# Mutating a nanobody against an Aliarcobacter receiver domain protein

The target was the cyclic-phosphate processing receiver domain-containing protein from Aliarcobacter.

Target sequence: MKNKLYLDDVRKLPDDSYFLVRSYEEAVNHVKENGIPSFISFDHDLGLDENNQLAKTGFDFAKWLVEMDIDNIFLFPKNFSFYVHSSNSVGKENIHSYLTNYLKFKNTK

Starting nanobody, numbered sequentially rather than by an antibody scheme: QVQLVESGGGLVQAGGSLRLSCAASGSIESPYSIGWYRQAPGKQRELVAAIGYKGSANYADSVKGRFTLSRDNAKNTVYLQMNSLKPEDTAVYYCNVFVRGEYWGQGTQVTVSS

Backbone model:
Amino acid sequence: MKNKLYLDDVRKLPDDSYFLVRSYEEAVNHVKENGIPSFISFDHDLGLDENNQLAKTGFDFAKWLVEMDIDNIFLFPKNFSFYVHSSNSVGKENIHSYLTNYLKFKNTK
Amino acid sequence: QVQLVESGGGLVQAGGSLRLSCAASGSIESPYSIGWYRQAPGKQRELVAAIGYKGSANYADSVKGRFTLSRDNAKNTVYLQMNSLKPEDTAVYYCNVFVRGEYWGQGTQVTVSS
Repeated sequence: MKNKLYLDDVRKLPDDSYFLVRSYEEAVNHVKENGIPSFISFDHDLGLDENNQLAKTGFDFAKWLVEMDIDNIFLFPKNFSFYVHSSNSVGKENIHSYLTNYLKFKNTK
Repeated sequence: QVQLVESGGGLVQAGGSLRLSCAASGSIESPYSIGWYRQAPGKQRELVAAIGYKGSANYADSVKGRFTLSRDNAKNTVYLQMNSLKPEDTAVYYCNVFVRGEYWGQGTQVTVSS
């Protein structure tokens, strides 16, 4: 049972310990079925959707996870950690800062 | 776009209470969470309390048990009830849409005298 999620629209998995999702929607559906994994590796840019519009990003997924945790719908596991493997430096910083600041708030209890 | 206006700050003696309001106007694509932040002079703005759209409230340890969040979705307003106030609670208090935080209002000053 894989407890590591890799979100990327094009890259190959770094190894077979990850569950691969190729879109925001696939990532959301994975969490709805399995809960929040103990580890997530985020890309930011996820290409185009089925209507040739910019797809929702890894940052959109990070924001969705936080909304789920705030309302106790899906909780971050206590050992949750993450990495941002995006080459988009702004997107990488947005995801990293957002999740780090939220997890610090939740974990300073 | 959402506009948020903070109110309810003031000067209070230690041990006292204040109730802050965060009134939202404009349209939002979906339900949203609200965070209350504070910034003391010379310090970074810190998140002290957050409330989800369904009303689940979360608090920093420094305020837990003293501060209470509530929300009235019909009025698009979030309230922060602050009890047992301490001088270290002195700060400008801001509310913001938790997810984005792109625009900061004027804030509302809370000053707690010893």

None of these nanobodies was made or assayed, so every structure and outcome is a prediction.

## Trial 1: Ala50→Val + Ser56→Thr + Asn58→Gly + Phe98→Leu

Ala50→Val + Ser56→Thr + Asn58→Gly + Phe98→Leu underperformed the starting template in silico. Originally, Ala50 and Asn58 lay against target Phe105, Ser56 made a backbone hydrogen bond with target Asp71, and Phe98 covered target Val66, Ile70 and Tyr102. Glycine removed the side chain that bonded to target Ile70 and Lys106, but the variant could not be placed reliably and no single mutation could be blamed.

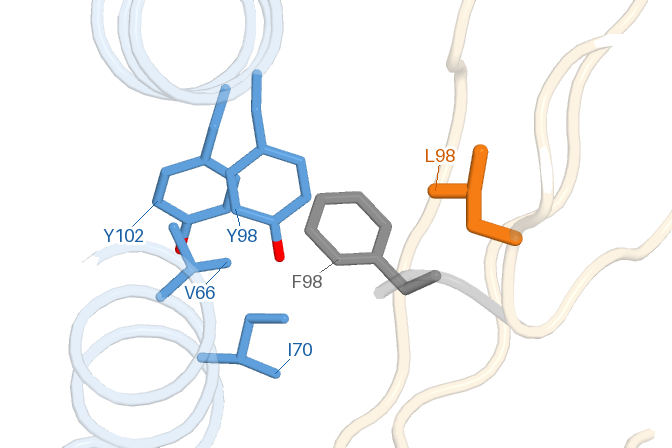
Phe98→Leu overlaid on the earlier pose, with the old side chain gray, the new one orange and target Val66, Ile70, Tyr98 and Tyr102 blue. The close-ups each come from a single predicted structure, whose polar contacts are dashed; the description keeps to bonds found in a majority of the models.

## Trial 2: Ala50→Asn + Gly52→Val + Phe98→Leu

The template also outperformed Ala50→Asn + Gly52→Val + Phe98→Leu in silico. These mutations put a polar amide beside target Phe105, added bulk where glycine grazed target Ile70 and Asp71, and removed a CDR3 ring. Any might have spoiled the fit, and no dependable pose emerged to distinguish them.

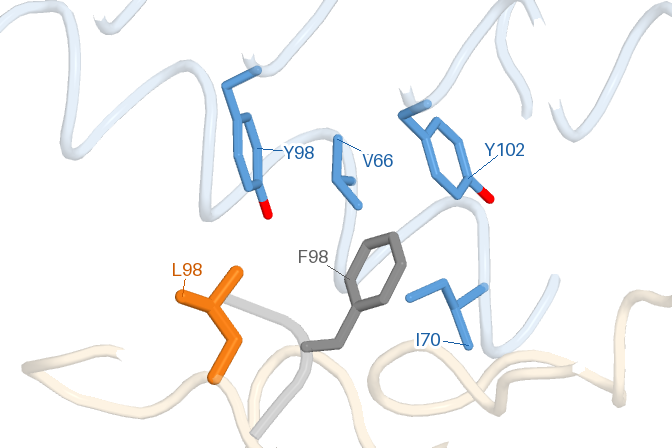
Phe98→Leu superposed on the earlier pose, beside target Val66, Ile70, Tyr98 and Tyr102.

## Trial 3: Ser56→His

Ser56→His outperformed the template in silico and replaced it. In CDR2, serine had engaged only target Asp71. Histidine hydrogen-bonded to that residue's backbone and rested against both it and target Asn72, so the larger polar side chain probably helped by covering more of this loop.

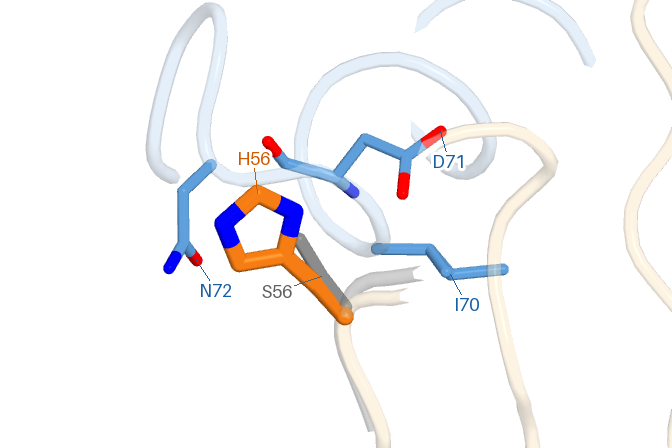
Ser56→His with target Ile70, Asp71 and Asn72.

## Trial 4: Asn58→Lys

Asn58→Lys roughly matched the template in silico and was not kept. This CDR2 position exchanged hydrogen bonds to the target's Ile70 backbone and Lys106 for bonds to its Asp69 backbone and Asn72, while staying against target Phe105. The trade appeared to be about even.

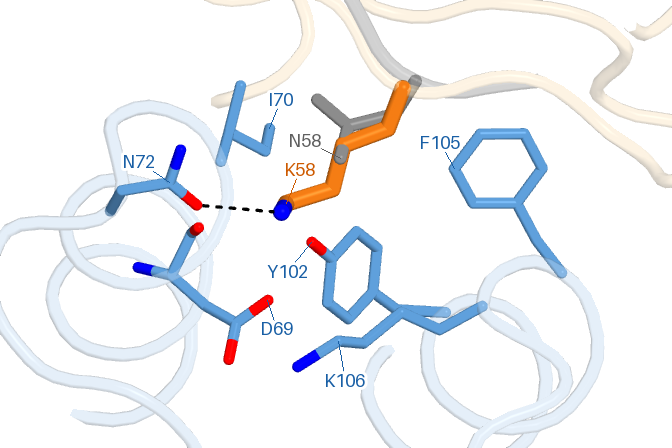
Asn58→Lys among target Asp69, Ile70, Asn72, Phe105 and Lys106.

## Trial 5: Gly55→Glu + Tyr59→Glu + Phe98→Gln + Val99→Arg

Gly55→Glu + Tyr59→Glu + Phe98→Gln + Val99→Arg underperformed badly in silico. Gly55 had brushed target Asp71 and Val99 had leaned on target Lys63, so both replacements risked like-charge repulsion. The other two stripped aromatic rings from beside the target's hydrophobic surface. Without a trustworthy pose, these explanations remained conjecture.

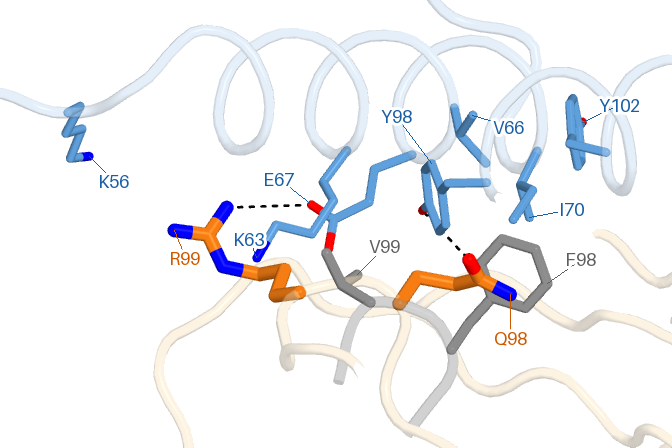
Phe98→Gln + Val99→Arg with target Lys63, Val66, Glu67, Ile70 and Tyr102.

## Trial 6: Phe98→Met

With Phe98→Met, the nanobody outperformed the template in silico and took its place. Methionine gave up target Val66, retained target Ile70 and Tyr102, and gained a backbone hydrogen bond with target Tyr98. A flexible hydrophobic side chain may have let CDR3 settle more comfortably.

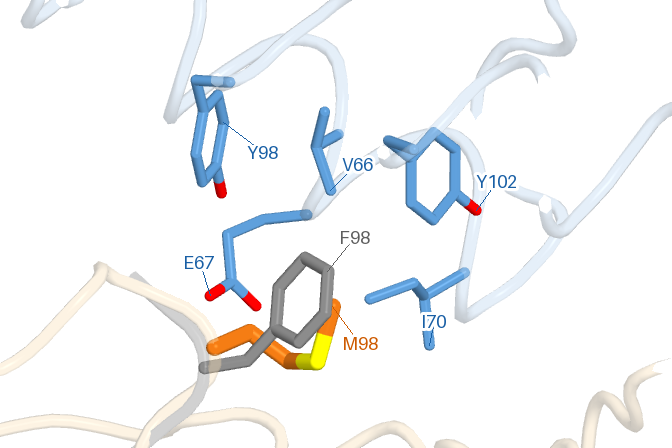
Phe98→Met beside target Val66, Ile70, Tyr98 and Tyr102.

## Trial 7: Met98→Trp

Met98→Trp underperformed by a wide margin in silico. The indole touched target Ile70 and Tyr98, but the backbone bond and the contact with target Tyr102 disappeared. Binder Ser33, His56 and Val99 also lost packing, suggesting that the rigid bulk disturbed all three CDRs.

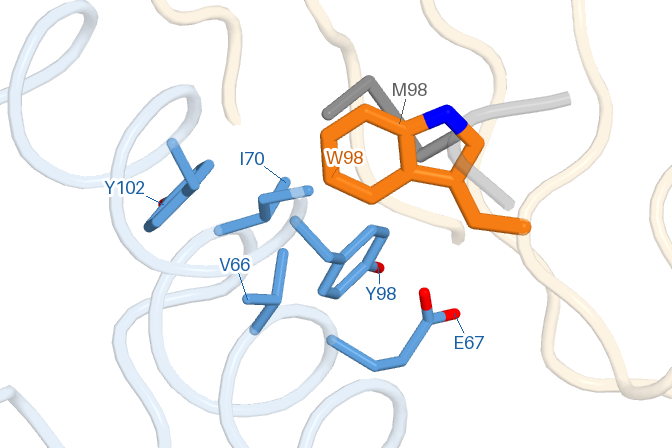
Met98→Trp beside target Val66, Ile70, Tyr98 and Tyr102.

## Trial 8: Ser33→Glu + His56→Ile + Asn58→Ser + Val99→Trp

In silico, the template far outperformed Ser33→Glu + His56→Ile + Asn58→Ser + Val99→Trp. Ser33 in CDR1 had hydrogen-bonded to target Glu67, which another glutamate would probably repel, and isoleucine could not reproduce histidine's side-chain bonds to target Asp71. The variant's placement was too uncertain to confirm either idea.

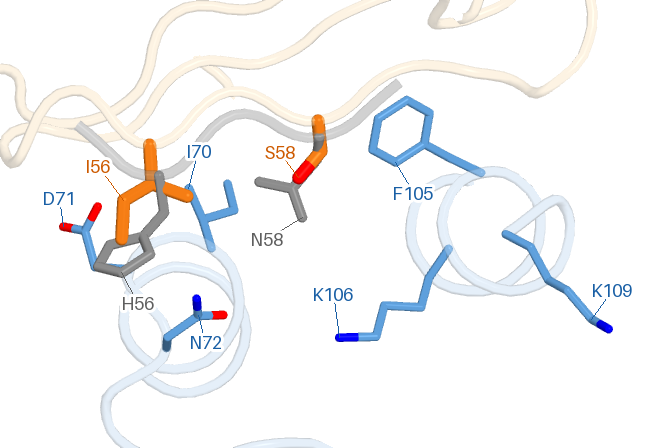
His56→Ile + Asn58→Ser with target Ile70, Asp71, Asn72, Phe105 and Lys106.

## Trial 9: Gly52→Ser + His56→Asn

Gly52→Ser + His56→Asn markedly underperformed in silico, and no convincing pose was found. Gly52 had skimmed target Ile70 and Asp71, perhaps leaving little room for a side chain. Its effect could not be separated from losing the histidine ring against target Asp71 and Asn72.

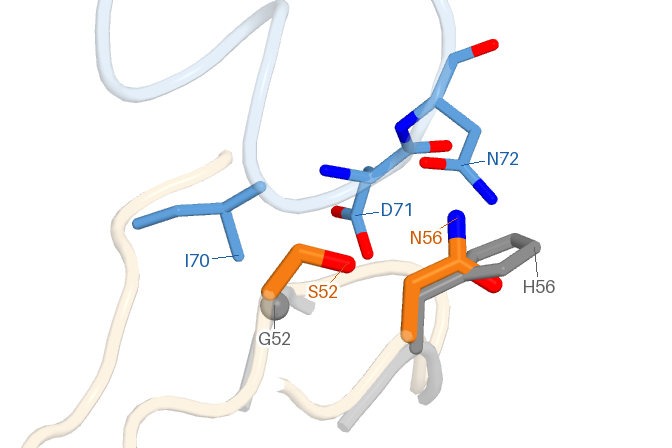
Gly52→Ser + His56→Asn overlaid on the earlier pose, near target Ile70, Asp71 and Asn72.

## Trial 10: Ser33→Ile + Asn58→Lys

The pair Ser33→Ile + Asn58→Lys underperformed severely in silico and gave no reliable complex. Since Lys58 alone had been neutral on an earlier template, suspicion fell on Ile33, which lacked the hydroxyl that had bonded to target Glu67.

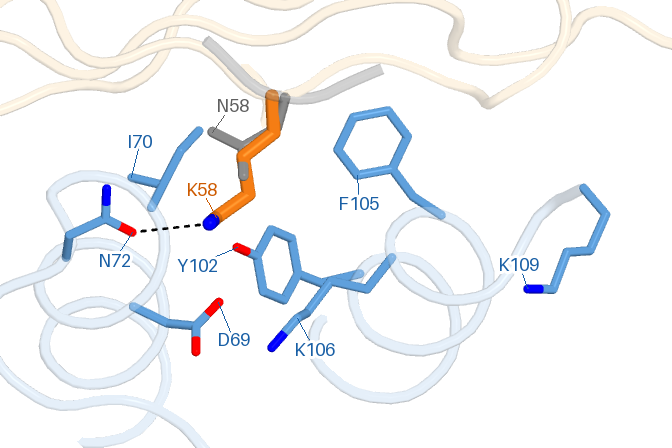
Asn58→Lys with target Asp69, Ile70, Asn72, Phe105 and Lys106.

## Trial 11: Ile51→Lys + Arg100→Gln

Ile51→Lys + Arg100→Gln greatly underperformed the template in silico. Position 51 only grazed target Ile70 before and after, and position 100 went from no stable contact to brushing target Lys63. The damage seemed indirect: binder His56 lost its hydrogen bonds to target Asp71, although framework Arg45 and Leu47 gained backbone bonds with target Asn101.

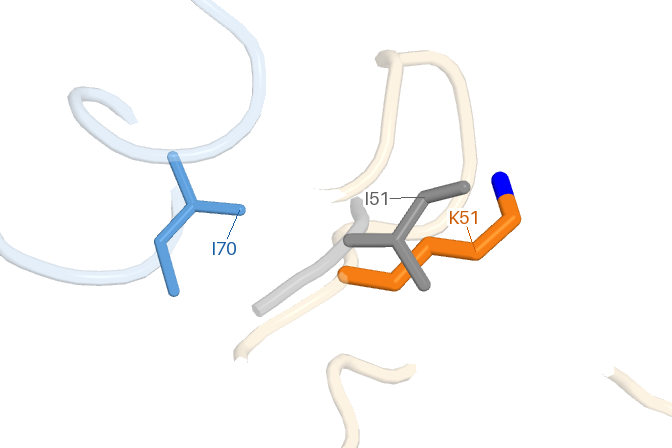
Ile51→Lys next to target Ile70.

## Trial 12: Pro31→Asp + Ala50→Val + Tyr53→Ser + Asn58→Lys

Together, Pro31→Asp + Ala50→Val + Tyr53→Ser + Asn58→Lys outperformed the template in silico, and all four were carried forward. Val50 reached target Ile70 as well as Phe105, and Lys58 lay against the same pair while bonding to target Asn72. Ser53 preserved the backbone bond with target Asp71, Asp31 just reached target Glu67, and Met98 left target Tyr102. Fuller hydrophobic packing was a plausible benefit, though no mutation was isolated.

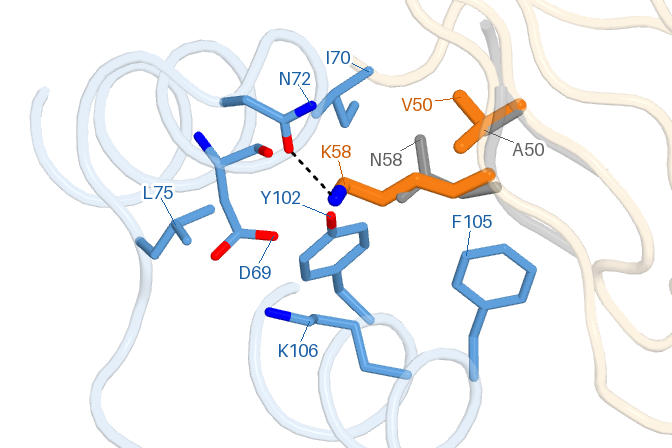
Ala50→Val + Asn58→Lys among target Asp69, Ile70, Asn72 and Phe105.

## Trial 13: Ser33→Ile

On its own, Ser33→Ile underperformed heavily in silico. Isoleucine lay against target Glu67 and Ile70 but lost serine's hydrogen bonds to the glutamate. Binder Lys54 and His56 also lost backbone bonds with target Asp71, so in this pose the small polar residue apparently helped keep CDR2 seated.

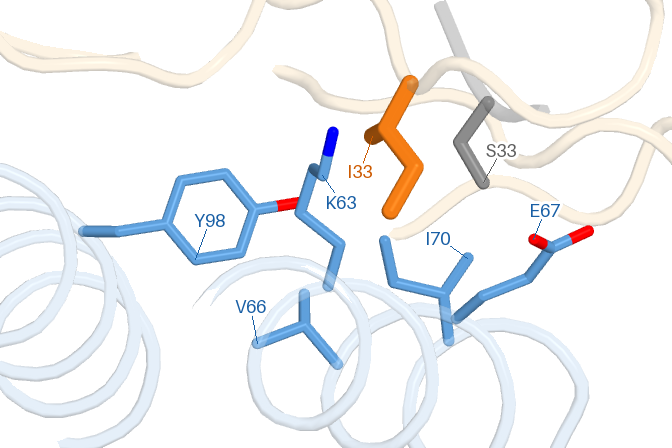
Ser33→Ile with target Lys63, Val66, Glu67 and Ile70.

## Trial 14: Tyr32→Arg + Ser33→Asn + Ile51→Thr + Ser53→Met

Tyr32→Arg + Ser33→Asn + Ile51→Thr + Ser53→Met was far outperformed by the template in silico. Positions 32 and 51 had made only glancing contacts. Asn33 lost the hydrogen bonds to target Glu67 and Met53 the backbone bond with target Asp71, which probably outweighed a new salt bridge from binder Lys58 to target Asp69.

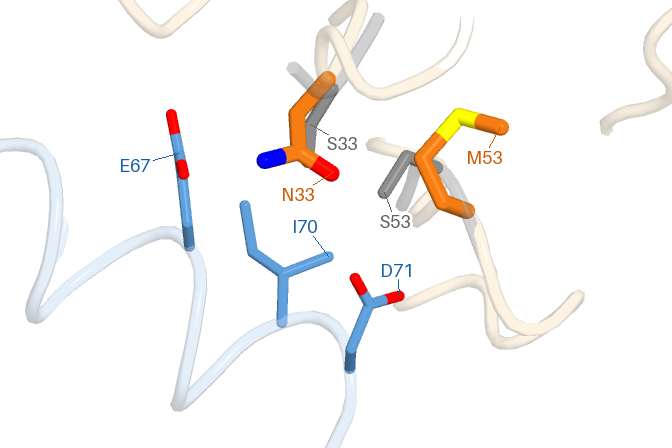
Ser33→Asn + Ser53→Met near target Glu67, Ile70 and Asp71.

## Trial 15: Ser33→Ile + Val99→Tyr + Glu102→Gln

Ser33→Ile + Val99→Tyr + Glu102→Gln outperformed in silico and became the template. The nanobody shifted, bringing Ile33 against target Lys63, Val66 and Glu67. In CDR3, Tyr99 only skimmed target Phe59, Asp60 and Lys63, while Gln102 bonded to target Ser97 where glutamate had lacked a steady partner.

Binder Asp31, Tyr37 and Gln44 picked up target Lys63, Asn101 and Lys104, respectively, as Ser53 and Lys54 released target Asp71. Because Ile33 alone had done so poorly, one or both CDR3 mutations presumably favored a pose that could accommodate it.

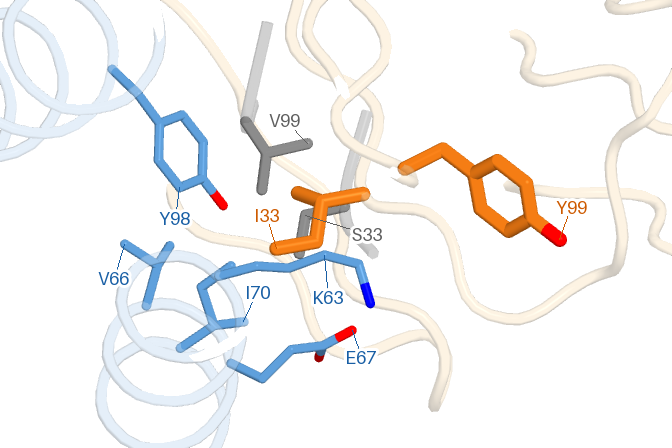
Ser33→Ile + Val99→Tyr, with the old binder superposed on the new pose, near target Lys63, Val66 and Glu67.

## Trial 16: Asp31→Ala + Met98→Leu

Asp31→Ala + Met98→Leu underperformed in silico. Position 31 lost its backbone bond with target Lys63, and whereas methionine had nestled against target Phe59 and Tyr98, leucine made only light contacts. The pose moved again, breaking the framework contacts with target Asn101 and Lys104, although binder Lys54 and Tyr99 gained packing. Either mutation could have caused the movement.

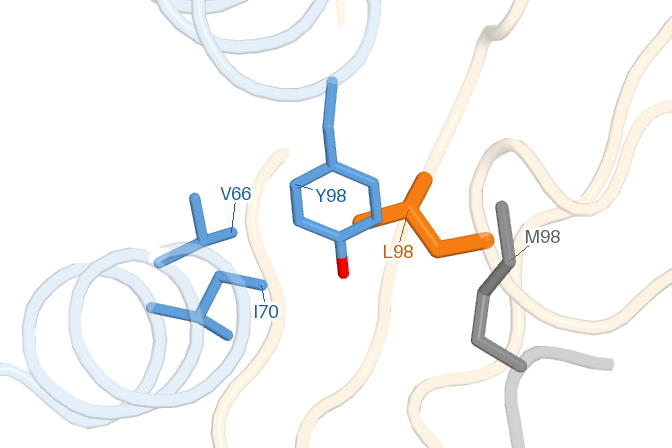
Met98→Leu, with the old binder overlaid on the new pose, beside target Val66, Ile70 and Tyr98.

## Trial 17: Val50→Met

The template outperformed Val50→Met in silico. The longer side chain kept target Ile70 but exchanged target Phe105 for Tyr98 and Tyr102. It may have crowded its neighbors, since binder Leu47 lost target Tyr102 and binder Lys58 lost its hydrogen bond and salt bridge to target Asp69.

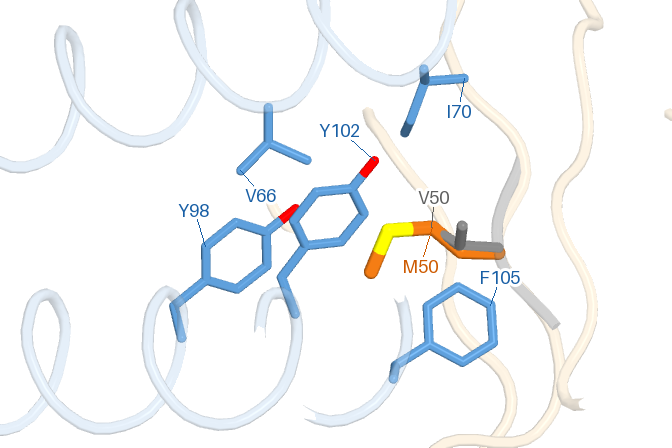
Val50→Met among target Ile70, Tyr98, Tyr102 and Phe105.

## Trial 18: Ile34→Tyr + His56→Asn

Ile34→Tyr + His56→Asn outperformed the template in silico, and both mutations were retained. Neither residue at CDR1 position 34 touched the target consistently. Asn56 kept a hydrogen bond to target Asp71, while binder Lys54 took over the packing against it. These modest changes did not clearly explain the gain.

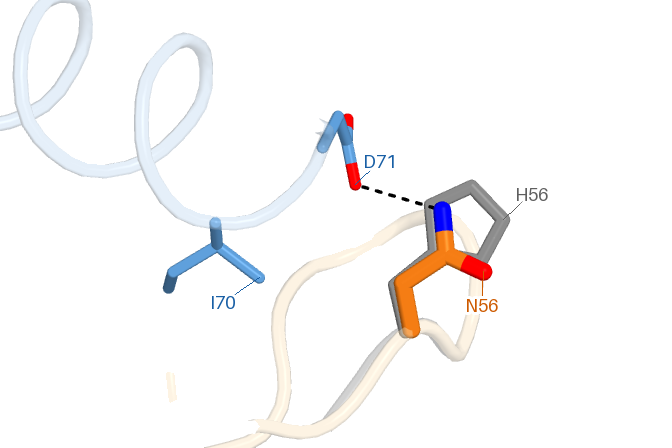
His56→Asn beside target Ile70 and Asp71.

## Trial 19: Arg100→Tyr

Arg100→Tyr underperformed sharply in silico. Once without a stable partner, this CDR3 arginine now formed a salt bridge with target Asp60, whereas tyrosine made no lasting contact. Despite some new packing elsewhere, binder Asp31 and Ile33 lost target Lys63 and binder Tyr37 lost target Asn101, suggesting that the charge pair had anchored the shifted pose.

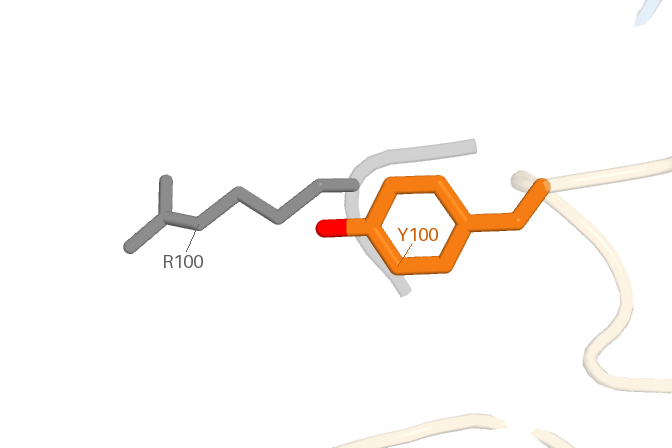
Arg100→Tyr, with the old binder superposed on the new pose and no target residue near enough to draw.

## What this target wants from a binder

The best design came from trial 18 and far outperformed the starting nanobody in silico, with a confidently predicted interface.

Final sequence: QVQLVESGGGLVQAGGSLRLSCAASGSIESDYIYGWYRQAPGKQRELVAVIGSKGNAKYADSVKGRFTLSRDNAKNTVYLQMNSLKPEDTAVYYCNVMYRGQYWGQGTQVTVSS

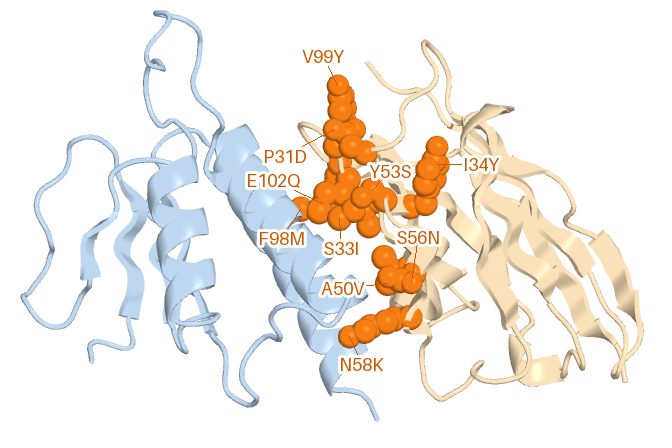
The final complex, with the target pale blue, the binder pale orange and side chains that differ from the start as orange spheres.

The predictions favored moderately sized hydrophobic side chains against the target's helices. Binder Leu47 and Val50 together covered target Ile70, Tyr102 and Phe105, while flexible Met98 met target Phe59, Ala62, Lys63 and Tyr98. Position 33 depended on context: serine suited the original pose, and isoleucine was favored only alongside Tyr99 and Gln102.

Around that core, they favored positive or hydrogen-bonding partners for the target's acidic residues: Arg100 for Asp60, Lys58 for Asp69, Ser53 for Glu67, and histidine or asparagine at position 56 for Asp71. Binder Gln102, Tyr37 and Gln44 extended the modelled interface to target Ser97, Asn101 and Lys104.

The clearest things to avoid, by these predictions, were tryptophan at binder position 98, methionine at 50, and trading away the Arg100 salt bridge. Leucine or glutamine at 98, a side chain at Gly52, replacements for Ile51 and glutamate at 33 or 55 were also disfavored, but only in combinations, so their individual costs remained uncertain.